Scientist: This site on a Nif11 domain-containing protein from Cyanophyceae mixes exposed hydrophobic side chains with charged ones. How does a binder cover the greasy surface without stranding charges away from water? I am starting from an 81-residue minibinder.

The target is: MLSKSVRAFNDRVAASVELQTKLRAVTSPIDFLALAKSEGLDLSGEDFQMMVQEAYQQWLERLDPKMREFFSRVRSTKELDDRLKVCQSSTDAIALARECGVELSEDDLQQAAMVAEAIPGFSFEKLWFRRLGSID

The starting binder is: MPEIRPEDRERLLRYAERAYRYLEKRGEHGGLTLEEFERRLLEKARAVGGEAAASILLYVLDRYEGAPAYIAQLFARIVFQ

In silico complex, binder last:
Amino acid sequence: MLSKSVRAFNDRVAASVELQTKLRAVTSPIDFLALAKSEGLDLSGEDFQMMVQEAYQQWLERLDPKMREFFSRVRSTKELDDRLKVCQSSTDAIALARECGVELSEDDLQQAAMVAEAIPGFSFEKLWFRRLGSID
Amino acid sequence: MPEIRPEDRERLLRYAERAYRYLEKRGEHGGLTLEEFERRLLEKARAVGGEAAASILLYVLDRYEGAPAYIAQLFARIVFQ
Repeated sequence: MLSKSVRAFNDRVAASVELQTKLRAVTSPIDFLALAKSEGLDLSGEDFQMMVQEAYQQWLERLDPKMREFFSRVRSTKELDDRLKVCQSSTDAIALARECGVELSEDDLQQAAMVAEAIPGFSFEKLWFRRLGSID
Repeated sequence: MPEIRPEDRERLLRYAERAYRYLEKRGEHGGLTLEEFERRLLEKARAVGGEAAASILLYVLDRYEGAPAYIAQLFARIVFQ
């Protein structure tokens, strides 16, 4: 599904500690686009959308069933997704999950964050967890 | 030559005005007018990738439509960096 250019970029990220470090410092899609361009990747809007959609699916597939069901449910419900996006702490996310009838722990969130970080390239999941500070 | 499609430019500027008003209310607009804020936004988008950057920004903005504080912070980073 991903373009050859995006795959090559992701492969280069996987092989380069320097590029991984630069990607960890990315806090916005514009910063990512500039970094990708400097590395020879001219992303189209369509390539970007495919990239982030694929990263989400890979992440979701690697979660345990409880976490997969929670995030999938939230993503499918605009009100819940909007509330998840603005969480500022793991406490906020746990409280939201509780409203949905799901008991999450700090450890659950930490494991989900580690799964996101293991997938090379850019994703919104990485940015979200980094903002929460779930990764120690 | 136009690196940003007119319809995308229009949508970006609508988001930019909302972000500007949010920042202005908080004194975080850097003393810029709306026109100056919009100009800097478009200059940055053109420099980074033009049509692609506009498309990517709109995708993100549409995704975060329910989070005005996030949108305002995103634009502040683009305009003031």

Colleague: We can compare edits to the binder, each against the running best. All structures and outcomes here are computed from a model of the interface, not measured.

Scientist: How does predicted affinity change with Tyr59Asn and Val60Pro?

Colleague: It falls sharply. In the binder's third helix, Tyr59 lies against the target's Phe48, Gln49 and Val52, and Val60 against its Pro29, Phe48 and Phe124. The edited design has no reliable placement. Asparagine probably sacrifices packing, while proline may distort the helix.

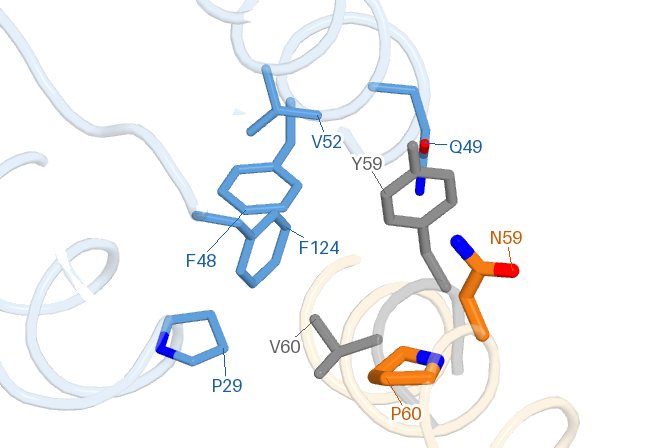
Tyr59Asn and Val60Pro, with old side chains gray, new ones orange, and target residues including Phe48 and Phe124 blue. Dashes in these pictures mark polar contacts in a single prediction; the text counts only contacts that most of the models share.

Scientist: Do Leu57Tyr, Tyr59Ala, Arg63Ala and Tyr64Ile undermine what the running best does well?

Colleague: Yes, predicted binding suffers badly. The original residues meet the target from Ile30 through Phe48 to Lys85. Removing Arg63 might ease repulsion from target Arg75 and Lys85, but with four edits and no dependable complex, the effects cannot be separated.

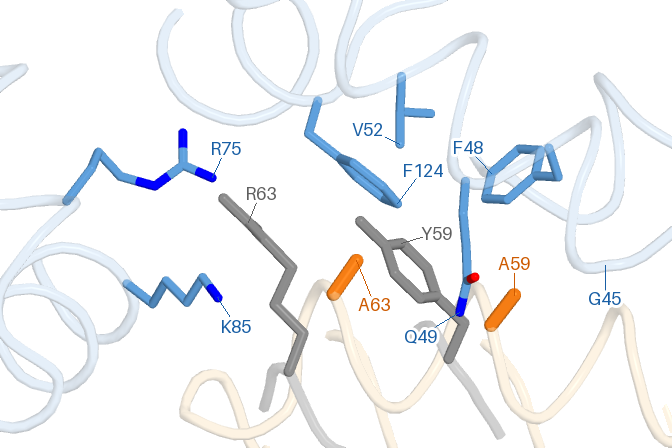
Arg63Ala and Tyr59Ala, with target Phe48, Arg75 and Lys85.

Scientist: Would ordering Ile56Trp with Leu57Phe give me a better binder?

Colleague: No, a much worse one is predicted. Ile56 touches target Leu33 and Phe48. Tryptophan adds target Phe32 and Leu43, plus hydrogen bonds to the backbone of Leu43 and Ser44, while position 57 keeps target Ile30. The added contacts don't explain the loss, though crowding is possible.

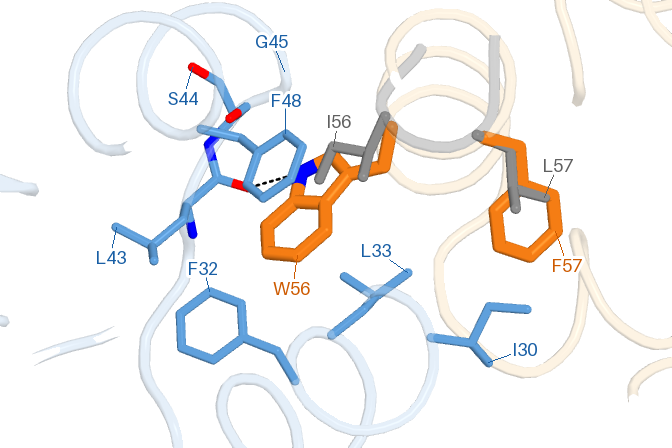
Ile56Trp and Leu57Phe, with target Ile30, Leu33, Leu43 and Phe48.

Scientist: What happens to predicted affinity with His29Phe and Gln81Arg?

Colleague: It holds about steady. Neither binder loop position makes lasting contact with the target before or after, which may explain the indifference. The start remains the running best.

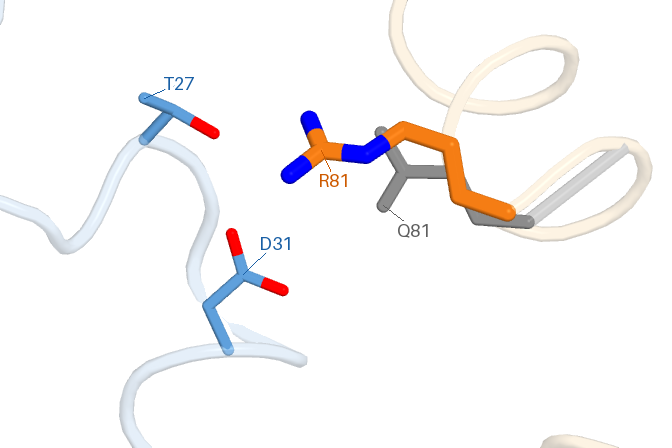
Gln81Arg, with target Thr27 and Asp31.

Scientist: Do Ala52Met and Leu57Val undercut the running best?

Colleague: Yes, severely, in the prediction. Ala52 only grazes target Leu43, Ser44 and Gly45, and Leu57 rests on target Ile30. No trustworthy arrangement emerges afterward. Methionine may lack room, and valine is shorter than leucine and less suited to a helix.

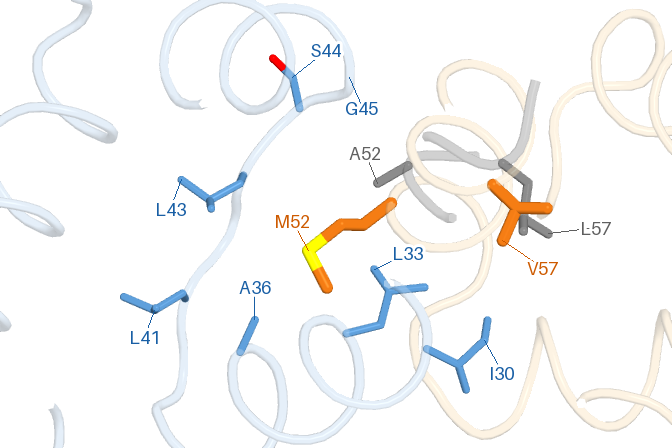
Ala52Met and Leu57Val, with target Ile30, Leu43, Ser44 and Gly45.

Scientist: Would I get a better binder with Ser55Glu and Ile56Ala?

Colleague: Yes, a far better one is predicted, and both edits carry forward. Ala56 keeps target Phe48 but gives up Leu33. Ser55 skims target Gly45, and glutamate extends that light contact to Glu46 and Gln49. Elsewhere, binder Leu57, Val60 and Arg63 gain packing against target Pro29, Phe122 and Arg75, respectively. A smaller residue at 56 may let the helix settle more snugly, although neither edit is tested alone.

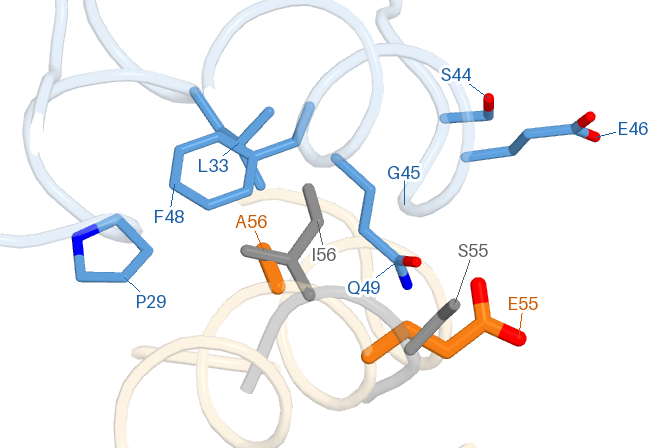
Ile56Ala and Ser55Glu, with target Leu33, Gly45, Phe48 and Gln49.

Scientist: Describe the change in predicted affinity from Ala56Trp and Ala67Lys.

Colleague: It drops steeply. Ala56 sits against target Phe48, and loop residue Ala67 brushes target Lys85 and Val86. The new complex is too uncertain to read, but tryptophan may overfill its space, and lysine may repel target Lys85.

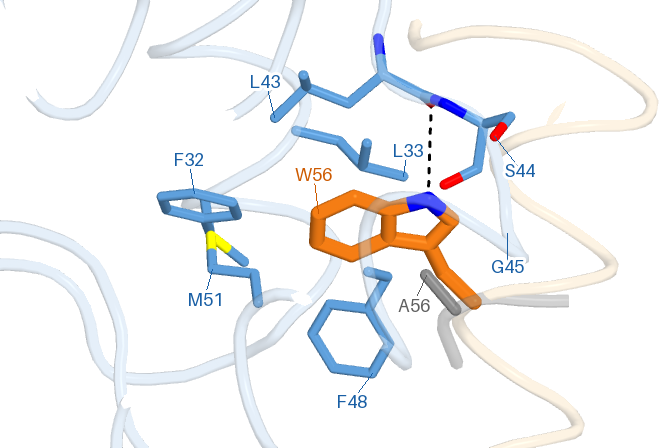
Ala56Trp, with target Leu33, Leu43 and Phe48.

Scientist: Do Tyr59Met, Tyr64Arg, Ala67Gly and Arg77Ile compromise the running best?

Colleague: Yes, modelled binding is far weaker. The tyrosines together cover target residues including Phe48, Lys85 and Phe124, while Arg77, in the binder's fourth helix, hydrogen-bonds to target Thr27. No convincing fit remains. Lost rings, a lost hydrogen bond and a looser loop could all contribute.

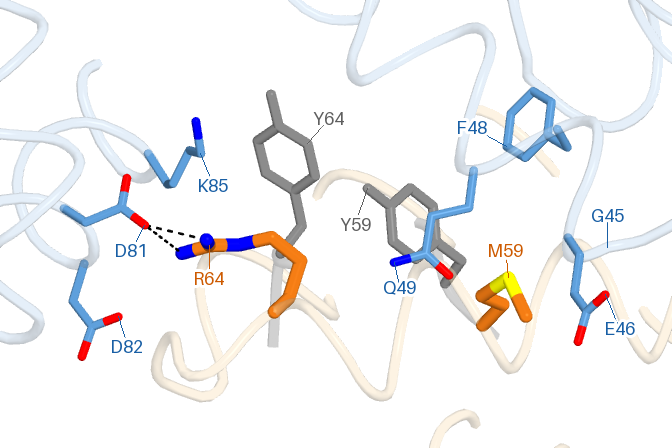
Tyr59Met and Tyr64Arg, with target Phe48, Gln49 and Lys85.

Scientist: Would ordering Val48Phe with Tyr59Asn improve on what I have?

Colleague: No, it is expected to bind much worse. Val48, in the binder's second helix, nestles against target Ile30, Leu33 and Ala34. This design cannot be placed with confidence. Phenylalanine may be too bulky there, and asparagine again removes the ring covering target Phe48 and Val52.

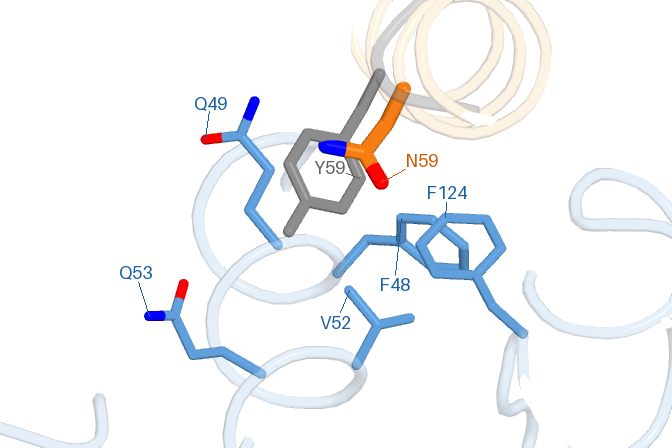
Tyr59Asn, with target Phe48, Gln49, Val52 and Phe124.

Scientist: Where does predicted affinity go with Leu57Gln and Leu74Asn?

Colleague: It falls. Position 57 still meets target Pro29 and Ile30, and position 74 still meets target Ser28. Binder Lys44 even gains a salt bridge to target Asp31. Burying polar amides in place of leucines plausibly costs more than that returns.

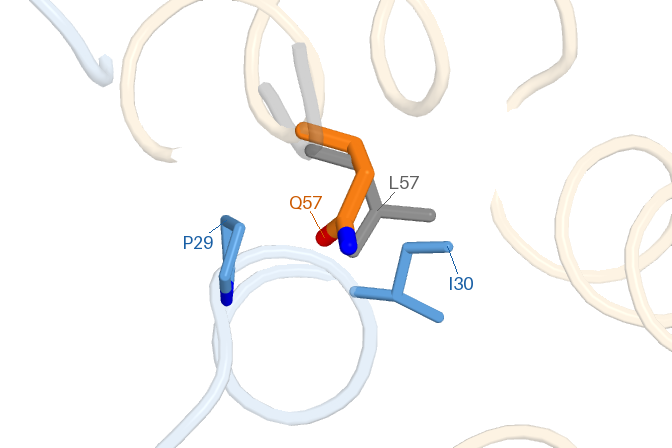
Leu57Gln, with target Pro29 and Ile30.

Scientist: Do Ala67Asn and Arg77Glu undermine the running best?

Colleague: No, they are predicted to build on it, and this design takes its place. Position 67 remains peripheral, brushing target Lys85 and now Arg131 instead of Val86. Glu77 hydrogen-bonds to target Thr27, as arginine does. Such similar contacts leave the gain unexplained.

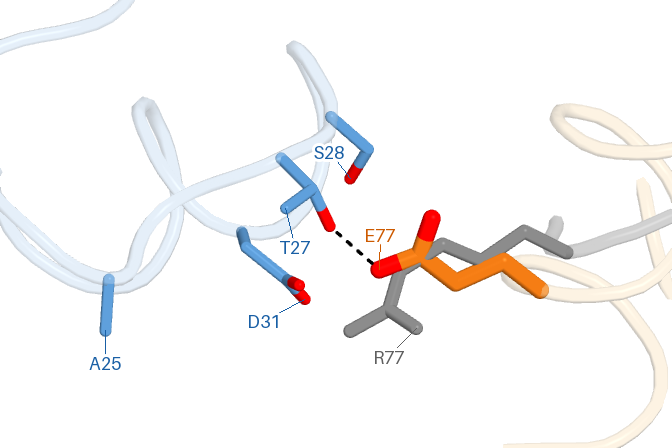
Arg77Glu, with target Thr27, Ser28 and Asp31.

Scientist: Would Tyr59Leu with Asn67Tyr be a better binder to order?

Colleague: No, a worse one, by prediction. Leu59 retains target Phe48, Gln49 and Val52 but loses Phe124. Tyr67 settles against target Val86, while binder Tyr70 loses target Leu127. Leucine seems to supply the hydrophobicity without the ring's reach, though the loop edit may share the blame.

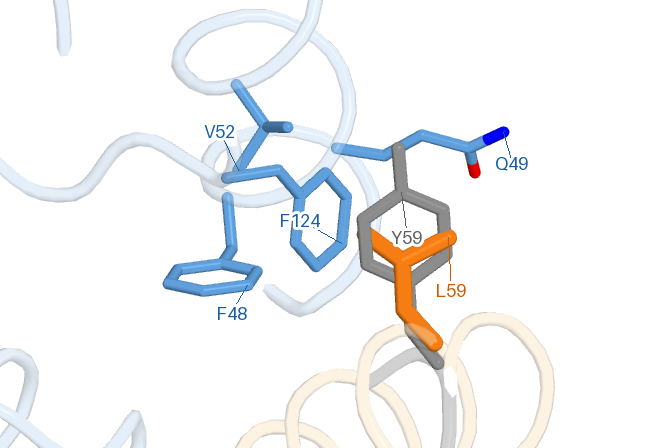
Tyr59Leu, with target Phe48, Gln49, Val52 and Phe124.

Scientist: How does predicted affinity respond to Met1Ser, Tyr64Phe, Gln73Asp and Glu77Arg?

Colleague: It rises, making this the running best. Tyr64 contacts target Phe124, whereas Phe64 also reaches Lys85 and Trp128. Gln73 has no steady partner, but Asp73 meets target Leu127 and forms a salt bridge with Arg131. The restored Arg77 trades a hydrogen bond for packing against target Thr27 and Leu127, despite the like charge of nearby Arg130. Position 1 stays uninvolved. Aromatic packing and charge pairing are likely contributors, but neither is isolated.

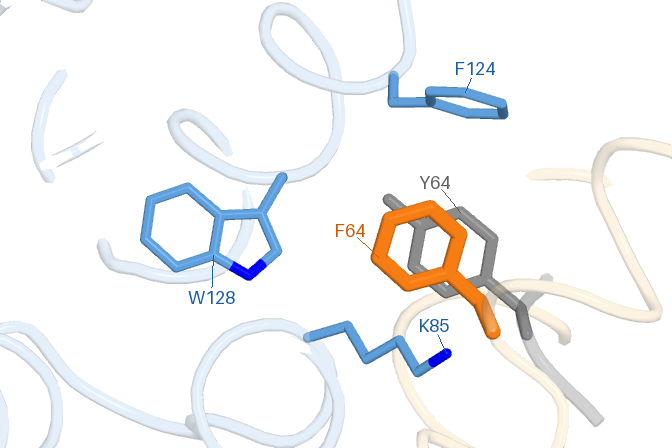
Tyr64Phe, with target Lys85, Phe124 and Trp128.

Scientist: Do Ala52Thr and Leu57Val erode what that design does well?

Colleague: Yes, computed binding weakens. Thr52 keeps target Ser44 and adds Leu33, and Val57 keeps target Pro29 and Ile30. Farther away, however, Asn67 loses a hydrogen bond to target Gln88, and Asp73 loses packing against target Leu127 and Arg131. Two beta-branched residues may shift how the helix sits.

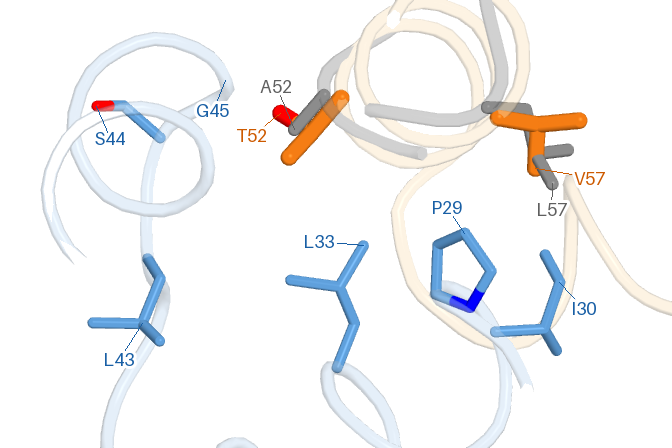
Ala52Thr and Leu57Val, with target Pro29, Ile30, Leu33 and Ser44.

Scientist: Would ordering Ala56Met with Tyr59Leu get me tighter binding?

Colleague: No, much weaker binding is predicted. Met56 reaches beyond target Phe48 to Leu33 and Leu43, but Leu59 loses target Val52 and Phe124. Binder Phe64 also leaves target Lys85 and Phe124. Bulk at 56 may pry the helix away, compounding the loss of the ring.

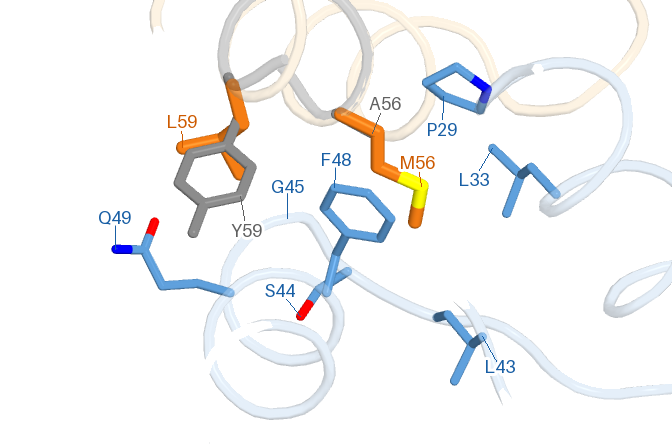
Tyr59Leu and Ala56Met, with target Leu33, Leu43, Phe48 and Gln49.

Scientist: Describe what Leu57Pro and Ile78Val do to predicted affinity.

Colleague: It falls a long way. Pro57 still meets target Pro29 and Ile30, but Val78 only skims target Ser28 and Ile30, where isoleucine packs. Binder Leu74 loses target Ser28, and Asn67 its hydrogen bond to target Gln88. Proline probably strains the third helix while valine loosens the fourth helix's hold.

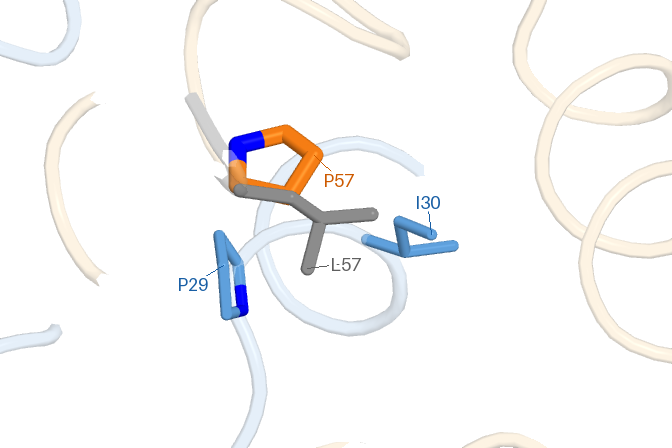
Leu57Pro, with target Pro29 and Ile30.

Scientist: Which design is best overall?

Colleague: The one carrying Met1Ser, Ser55Glu, Ile56Ala, Tyr64Phe, Ala67Asn and Gln73Asp, with arginine back at 77. It is predicted to bind far better than the start, with a confidently modelled interface.

Its sequence is: SPEIRPEDRERLLRYAERAYRYLEKRGEHGGLTLEEFERRLLEKARAVGGEAAAEALLYVLDRFEGNPAYIADLFARIVFQ

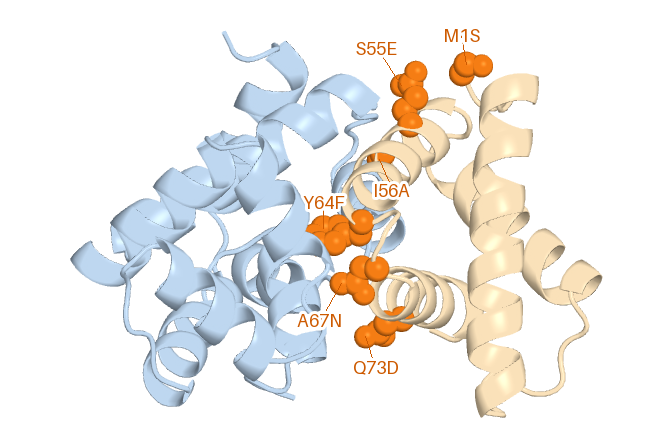
The whole final complex, with the target pale blue, the binder pale orange, and side chains that differ from the start as orange spheres.

Scientist: So what does this target want from a binder?

Colleague: The predictions favor a hydrophobic face with carefully sized side chains. Aliphatic Val48, Leu57 and Ile78 surround target Ile30. Small alanines at 52 and 56 face target Ser44 and Phe48. Aromatic Tyr59 and compact Val60 span target Phe48 and Phe124, while the rings of Phe64 and Tyr70 meet target Trp128. At the polar edge, the favored design pairs binder Arg63, Asn67 and Asp73 with target Asp81, Gln88 and Arg131, respectively. Position 77 appears to accept either charge.

Because the edits come in groups, single-position lessons remain inferences. Still, the predictions favor avoiding added bulk at binder positions 48, 52 and 56, proline in the third helix, and replacement of Leu57 or Tyr59.